# Tuning a minibinder against a prenyltransferase alpha subunit

The starting design was a helical minibinder of 63 residues: MTDEEWIELFKEYLEDYKENGNGDLTPQELLNKFMDEIESKGPVIPSDEVYDKYDELLIEFFQ

Its target was the protein farnesyltransferase/geranylgeranyltransferase type-1 alpha subunit from Strongyloidea: MADGEEFCTSALYRDNPEWADVKPIYPTKEEDGAVRIAVTEQFRDAFAYLRAVIASGEMSSRVFLLTEDCIQLNPANYTLWQFRRELLKKLNVDLSNELKYLDDIIMQTPKNYQVCFTLRHHRRAVVELIGASAAKNELAFTASVIEDESKNYHAWQYRQWVLRHFVFAGDDVDNAVEAELSFTAKLLFEDPRNNSAWNNRYFVLQTNNKLGDPSTVDNEISLAKRFIEKMPHNESVWNYLAGILLGNGLSSRADVVAFVEDLYERTEASKRAPYLVIGGIP

This is the structural model for those sequences.
Amino acid sequence: MADGEEFCTSALYRDNPEWADVKPIYPTKEEDGAVRIAVTEQFRDAFAYLRAVIASGEMSSRVFLLTEDCIQLNPANYTLWQFRRELLKKLNVDLSNELKYLDDIIMQTPKNYQVCFTLRHHRRAVVELIGASAAKNELAFTASVIEDESKNYHAWQYRQWVLRHFVFAGDDVDNAVEAELSFTAKLLFEDPRNNSAWNNRYFVLQTNNKLGDPSTVDNEISLAKRFIEKMPHNESVWNYLAGILLGNGLSSRADVVAFVEDLYERTEASKRAPYLVIGGIP
Amino acid sequence: MTDEEWIELFKEYLEDYKENGNGDLTPQELLNKFMDEIESKGPVIPSDEVYDKYDELLIEFFQ
């Protein structure tokens, strides 16, 4: 070997002849002192080249691959992701591949709140570039996350964003409403105390102006009664029922009042329940 | 509630956690606890802007 080097455990950009045309921009002594972060030589090298190409405005395939190396080194860098979004647009990158890339990163990255925030922001931005055709994939994605972690606040919020932004703004709203109600019902049969699932049910109906439809409200009252029959102390169901009545209260419905009275009498007659607190109302 | 009222409610929750909490919760655990308490009292629909602001407040709070 002429130079005596057969391999390198990590490749540096400064040693890559394909990058010889780029002059890296390293932090100044003042910038280094302010950061106070111990970083690897690989980190300093990659980010120096990133600073150079951001400054020059180079929008090329090699720069796109450089952003992936930098993301591996610091996935929480907001400016890096912003620059990558400009590259996606300029290079006409296949945006479905970008969603797959995000899936891979989130699976391989240790849980870090700032990283997760940055990835969620980037995912929404990519989906906005794709448009409504992304909705089916994103609903399946969030359903998968929710089925694994049924109270994942961010998964529910993102699902609601997809529904509101693409699905409920579209042409087939009534079918989308029914599909989402079926999704939440499945989760509620598995865990009747899942407030996130009850809340999503309310979101679907309220956002689509269904709470003014008497037949819709009657169906939801019937559903709530079935859950209450199985679990009368389930505050989640009682609070949902009060919520869909839009502040009119449970006593605004004669059928609900009759149901409560019947439930109380059956419990009193059986004497097997020490007490019954119905929706927190004595 | 307005967006500003949602944001102020969460700021008060973070201040209470700072003063009275054990300091043992991750940012995600603290947010999940707050949201579960809110949703347990009935359905709510904070705007997307409120949710984004909560993330920003959590990042700042844990720095």

All structures and binding effects here came from computation, not experiment. Residues cited with numbers up to 63 are the binder's, and higher ones are the target's.

The binder's second helix lay against Tyr113 and Tyr153, and the following loop rested on Tyr202 and Phe203. Its third helix covered Tyr113 and Phe117 and paired aspartates with Arg120, Arg124 and Arg164. Each mutant was built on the best design so far, called the template, and its swaps were kept only if it did better.

Mutant 1. D36I replaced a second-helix aspartate that grazed Lys151 and Asn195. Relative to the template, it was predicted to disfavor complex formation. Isoleucine only brushed Tyr153, so a greasy group may be wasted at this polar edge.

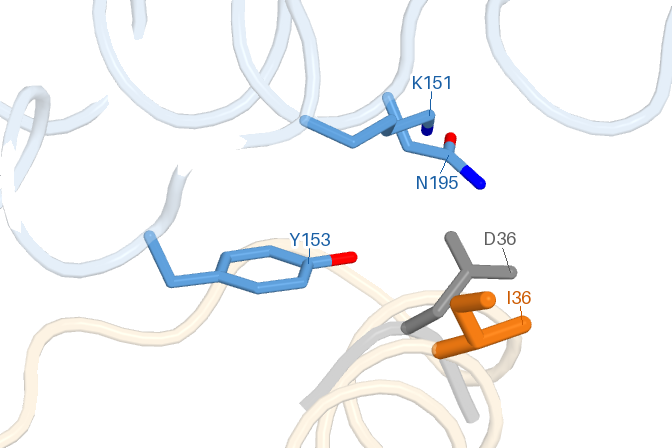
D36I near Lys151, Tyr153 and Asn195, with the old side chain gray, the new one orange and target residues blue. These views use one predicted model apiece and draw its polar contacts as dashes; the text goes by what most predictions agree on, which may be fewer bonds.

Mutant 2. P46V changed a loop proline with no lasting target contact. Predicted binding went up, and this became the template. Val46 made a backbone hydrogen bond to Gln157. Removing proline's ring frees an amide and relaxes the backbone, which may have helped the loop settle.

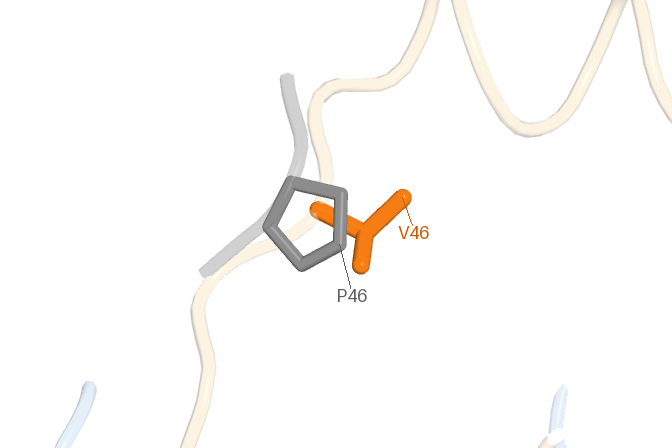
The P46V swap in the binder's loop.

Mutant 3. G42S and V46L altered a loop glycine skimming Asn239 and the valine bonded to Gln157. Calculations indicated that the pair was neutral toward complex formation. Ser42 found no stable partner and Leu46 hardly reached Gln157, suggesting that escaping proline mattered more than that bond.

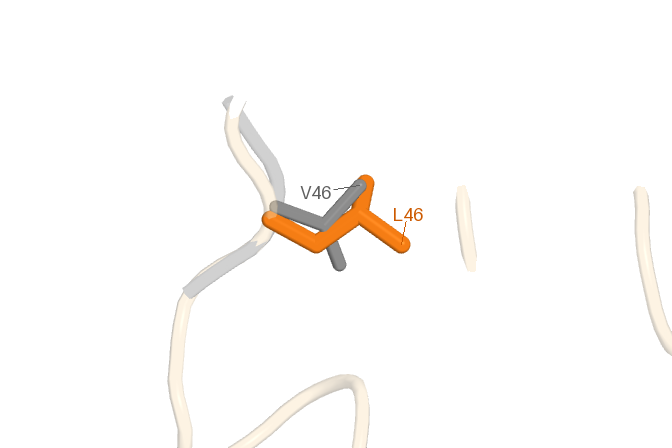
The V46L swap in the binder's loop.

Mutant 4. M35V and E39L changed second-helix residues lying on Tyr153, with Glu39 also against Asn199. Modelled recognition of the target was intact. Val35 stayed on Tyr153 and Leu39 met Asn195 and Asn199, so the negative charge seemed dispensable.

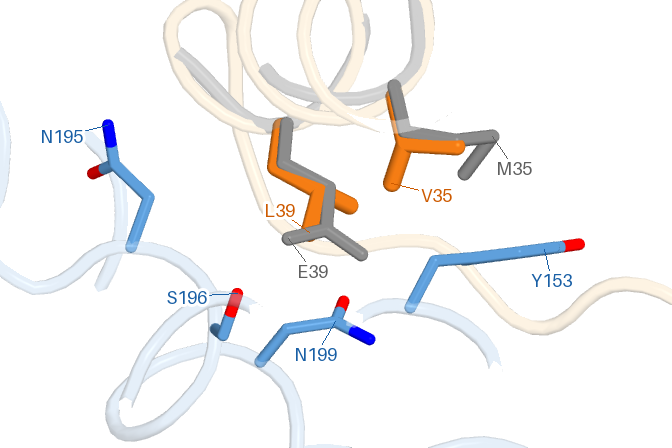
M35V and E39L beside Tyr153, Asn195 and Asn199.

Mutant 5. Q28L and S40D replaced a glutamine touching Tyr113 and hydrogen-bonded to His154, and a serine with a backbone bond to Asn239. Binding was expected to be neither stronger nor weaker. Leu28 leaned on His154, while Asp40 added a bond to Asn195, perhaps offset by repulsion from Glu235.

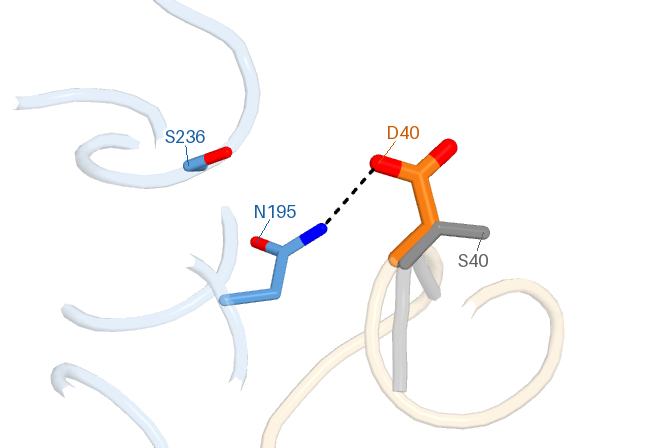
S40D beside Asn195 and Ser236.

Mutant 6. L58R and I59M changed third-helix residues on Tyr113, with Ile59 also covering Gln114 and Phe117. With both in place, predicted engagement matched the template's. Each left Tyr113, and Arg58 bonded to His154 but approached the positive Arg120, so gains and costs may have cancelled.

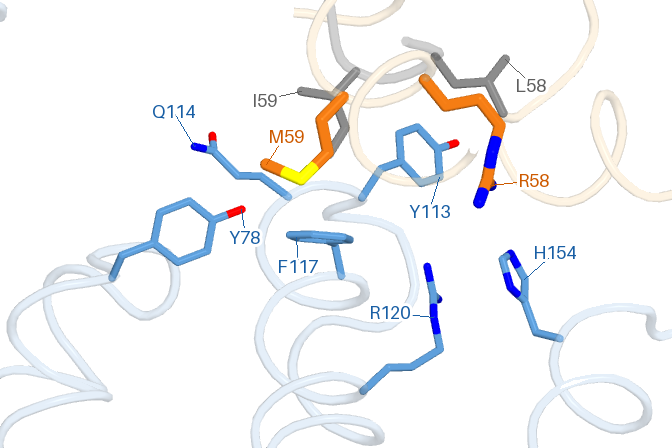
L58R and I59M among Tyr113, Gln114, Phe117, Arg120 and His154.

Mutant 7. Q28N shortened the glutamine at Tyr113 and His154, and E56Q neutralized a glutamate at the fringe of Phe117. In the model, complex formation seemed unaffected. Asn28 kept Tyr113 but lost the His154 bond, which apparently contributed little.

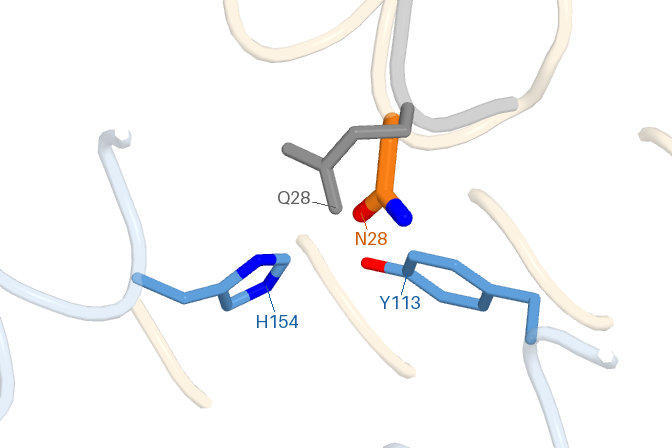
Q28N beside Tyr113 and His154.

Mutant 8. M35H, P43Q and D52E changed the methionine on Tyr153, a loop proline against Asn199, Tyr202 and Gly243, and Arg124's salt-bridge partner. Computed binding went down. His35 retained Tyr153, Gln43 left Gly243 and reached Tyr240, and Glu52 lost the bridge. Poorer nonpolar packing is plausible, but no single swap could be blamed.

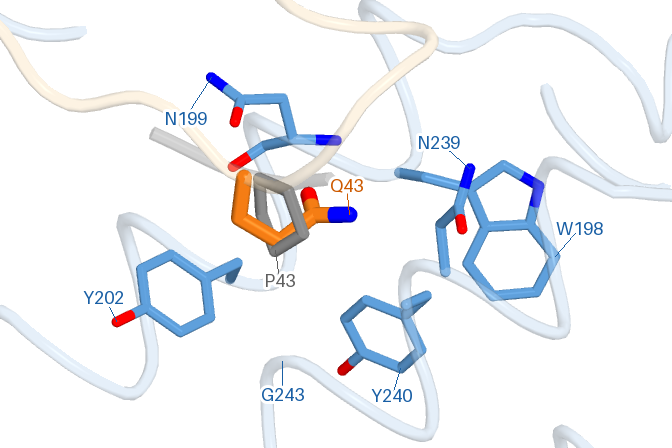
P43Q among Asn199, Tyr202, Tyr240 and Gly243.

Mutant 9. V44I enlarged a loop valine whose backbone bonded to Asn199. Calculations indicated no effect on complex formation. The bond persisted, probably because it asks little of the side chain.

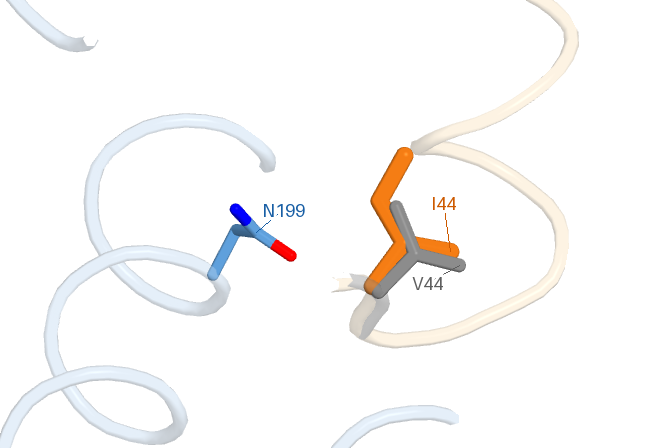
V44I beside Asn199.

Mutant 10. D52Y replaced the aspartate paired with Arg124. Predicted recognition was intact. Tyrosine lay against Phe117 and Arg124 and hydrogen-bonded to the latter, perhaps making up for the salt bridge.

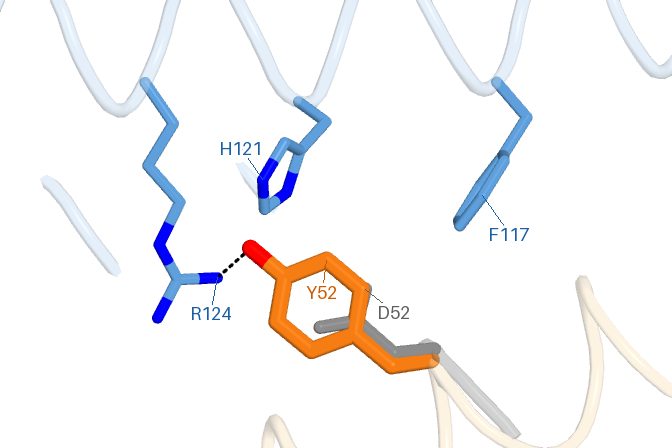
D52Y beside Phe117, His121 and Arg124.

Mutant 11. M35L, E39Q and I45L altered two residues on Tyr153 and the loop isoleucine against Tyr202, Phe203 and Gln206. There was reason to expect unchanged binding. All three kept their partners, likely because their sizes were similar.

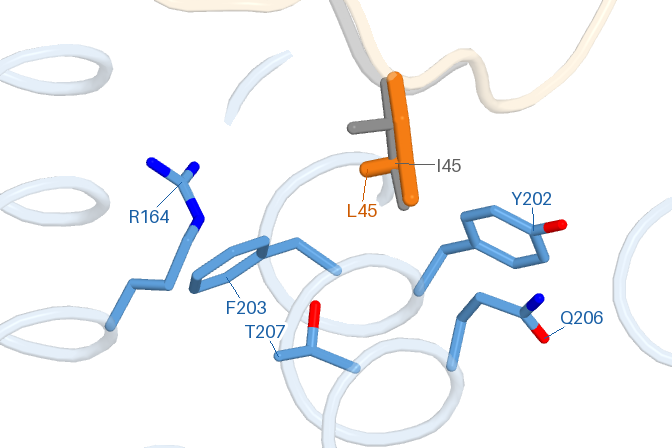
I45L among Tyr202, Phe203 and Gln206.

Mutant 12. D52E, now alone, lengthened Arg124's partner. The modelled target was engaged as well as by the template. Glu52 traded the salt bridge for contact with Phe117. That points to M35H, P43Q or the combination as the trouble in mutant 8.

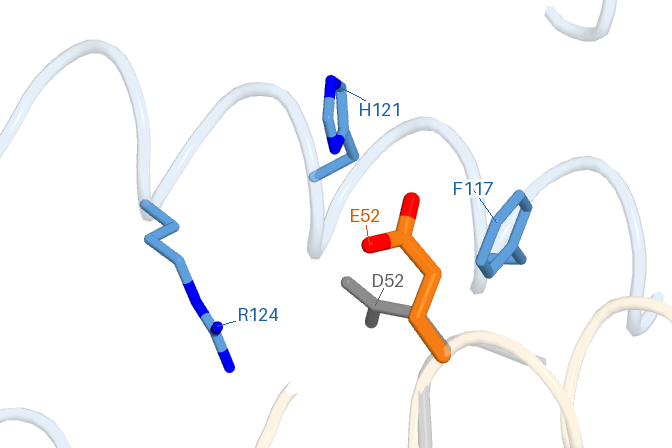
D52E beside Phe117, His121 and Arg124.

Mutant 13. E39M replaced the glutamate lying on Tyr153 and Asn199. Relative to the template, computed complex formation seemed unaffected. Methionine kept both neighbors, suggesting that greasiness alone added nothing here.

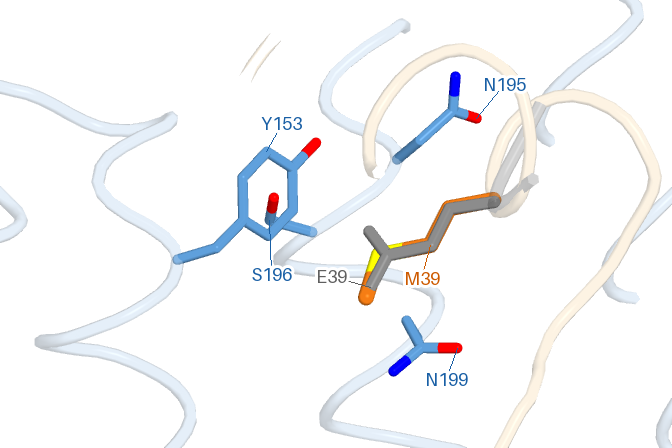
E39M beside Tyr153, Asn195 and Asn199.

Mutant 14. P27S, L31V and D36L changed a proline on Tyr113, a leucine grazing Tyr113 and His154, and an aspartate that in this template paired with Lys151 and bonded to Tyr153. Predicted binding moved downward. Ser27 held Tyr113 and Val31 met Tyr153, but Leu36 lost touch with the target. Removing the aspartate was a likely cost, echoing mutant 1, though it was not isolated here.

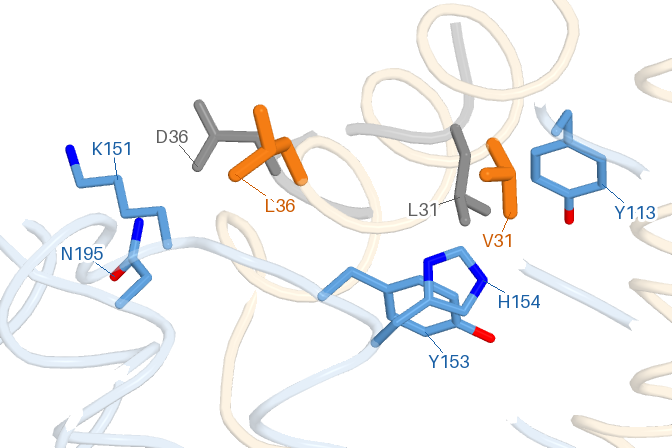
L31V and D36L near Tyr113, Lys151, Tyr153 and His154.

Mutant 15. Y51S and L58I changed a third-helix tyrosine against Gln157 and the leucine on Tyr113. Calculations indicated that the pair favored complex formation, making it the template. Ser51 hydrogen-bonded to Tyr153 and still touched Gln157, while Ile58 kept Tyr113. Binder Leu31 and Asn32 also gained contact with Tyr153. The smaller serine may have let the helices sit closer, but either swap could be responsible.

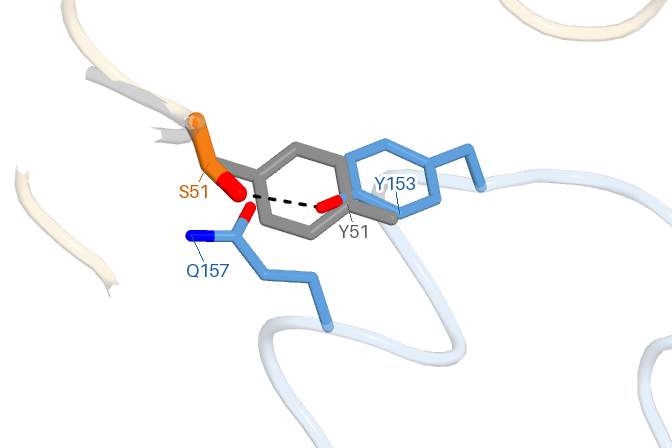
Y51S beside Tyr153 and Gln157.

Mutant 16. W6K, Q28K and E39F replaced a first-helix tryptophan with no regular target contact, the glutamine bonded to His154, and the glutamate on Asn199. Predicted recognition was better, and all three joined the template. Lys6 stayed off the target, Lys28 lay on Tyr113 and formed a salt bridge with Glu149, and Phe39 spanned Tyr153, Asn195 and Asn199. The charge pair and the broad ring are both plausible contributors, though their effects were not separated.

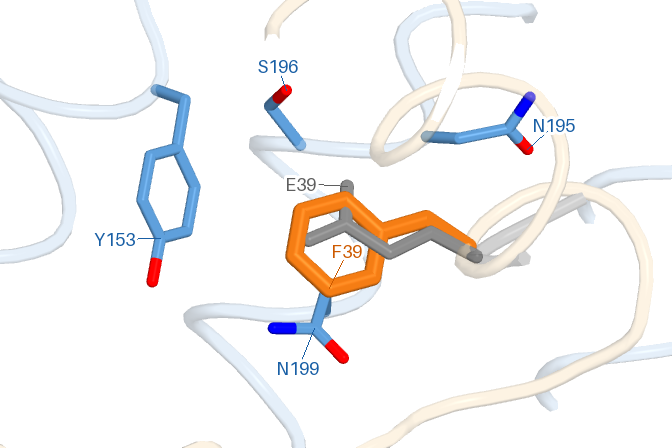
E39F beside Tyr153, Asn195 and Asn199.

Mutant 17. D36I, S40T and I45P changed Lys151's partner, the serine at Asn239, and the isoleucine on Tyr202, Phe203 and Gln206. There was reason to expect far weaker binding. Thr40 added a bond to Asn195, but Ile36 lost the salt bridge and Pro45 lost Gln206. D36I had already hurt alone, and proline may have compounded that by distorting the loop.

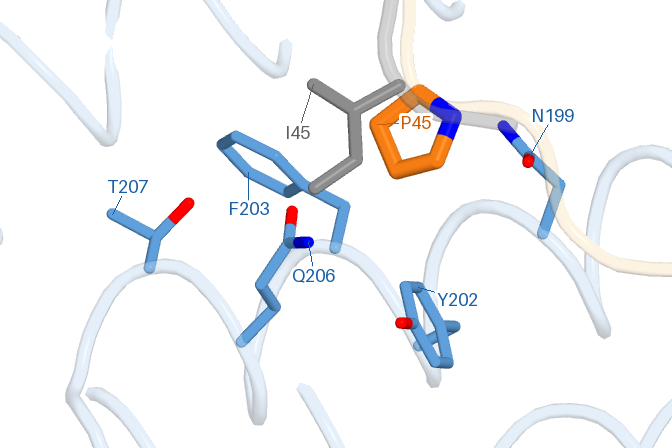
I45P among Tyr202, Phe203 and Gln206.

The best design was mutant 16, carrying W6K, Q28K, E39F, P46V, Y51S and L58I. It was predicted to bind far better than the start, with a confidently modelled interface.

Its sequence was: MTDEEKIELFKEYLEDYKENGNGDLTPKELLNKFMDEIFSKGPVIVSDEVSDKYDELIIEFFQ

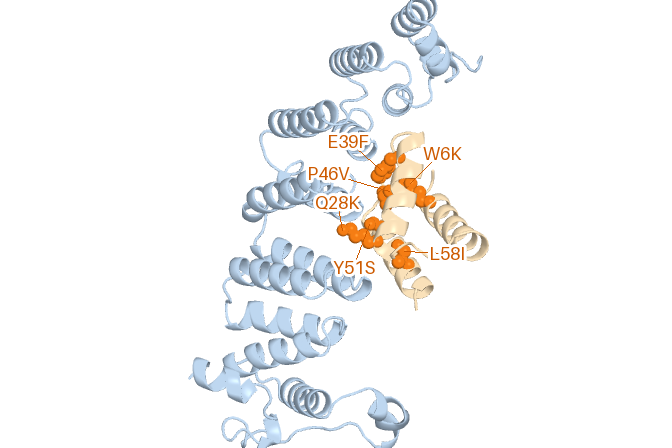
The final complex, with the target pale blue, the binder pale orange and side chains that differ from the start as orange spheres.

For this target, the predictions favor covering its aromatic residues with nonpolar side chains: Pro27, Ile58 and Ile59 on Tyr113, Leu31, Met35 and Phe39 on Tyr153, and Pro43 and Ile45 around Tyr202. They favor matching charges nearby, with aspartates at 36, 48 and 55 facing Lys151, Arg164 and Arg120, although the last two aspartates were never varied. Position 52 also accepted glutamate or tyrosine.

Valine in place of proline at 46 was the only gain traced to a single swap. A lysine at 28, an aromatic ring at 39 and a small polar residue at 51 were each favored as part of a combination. The predictions argue most directly against a greasy residue at 36 and, less certainly, against proline at 45 or polar replacements at 35 and 43 together.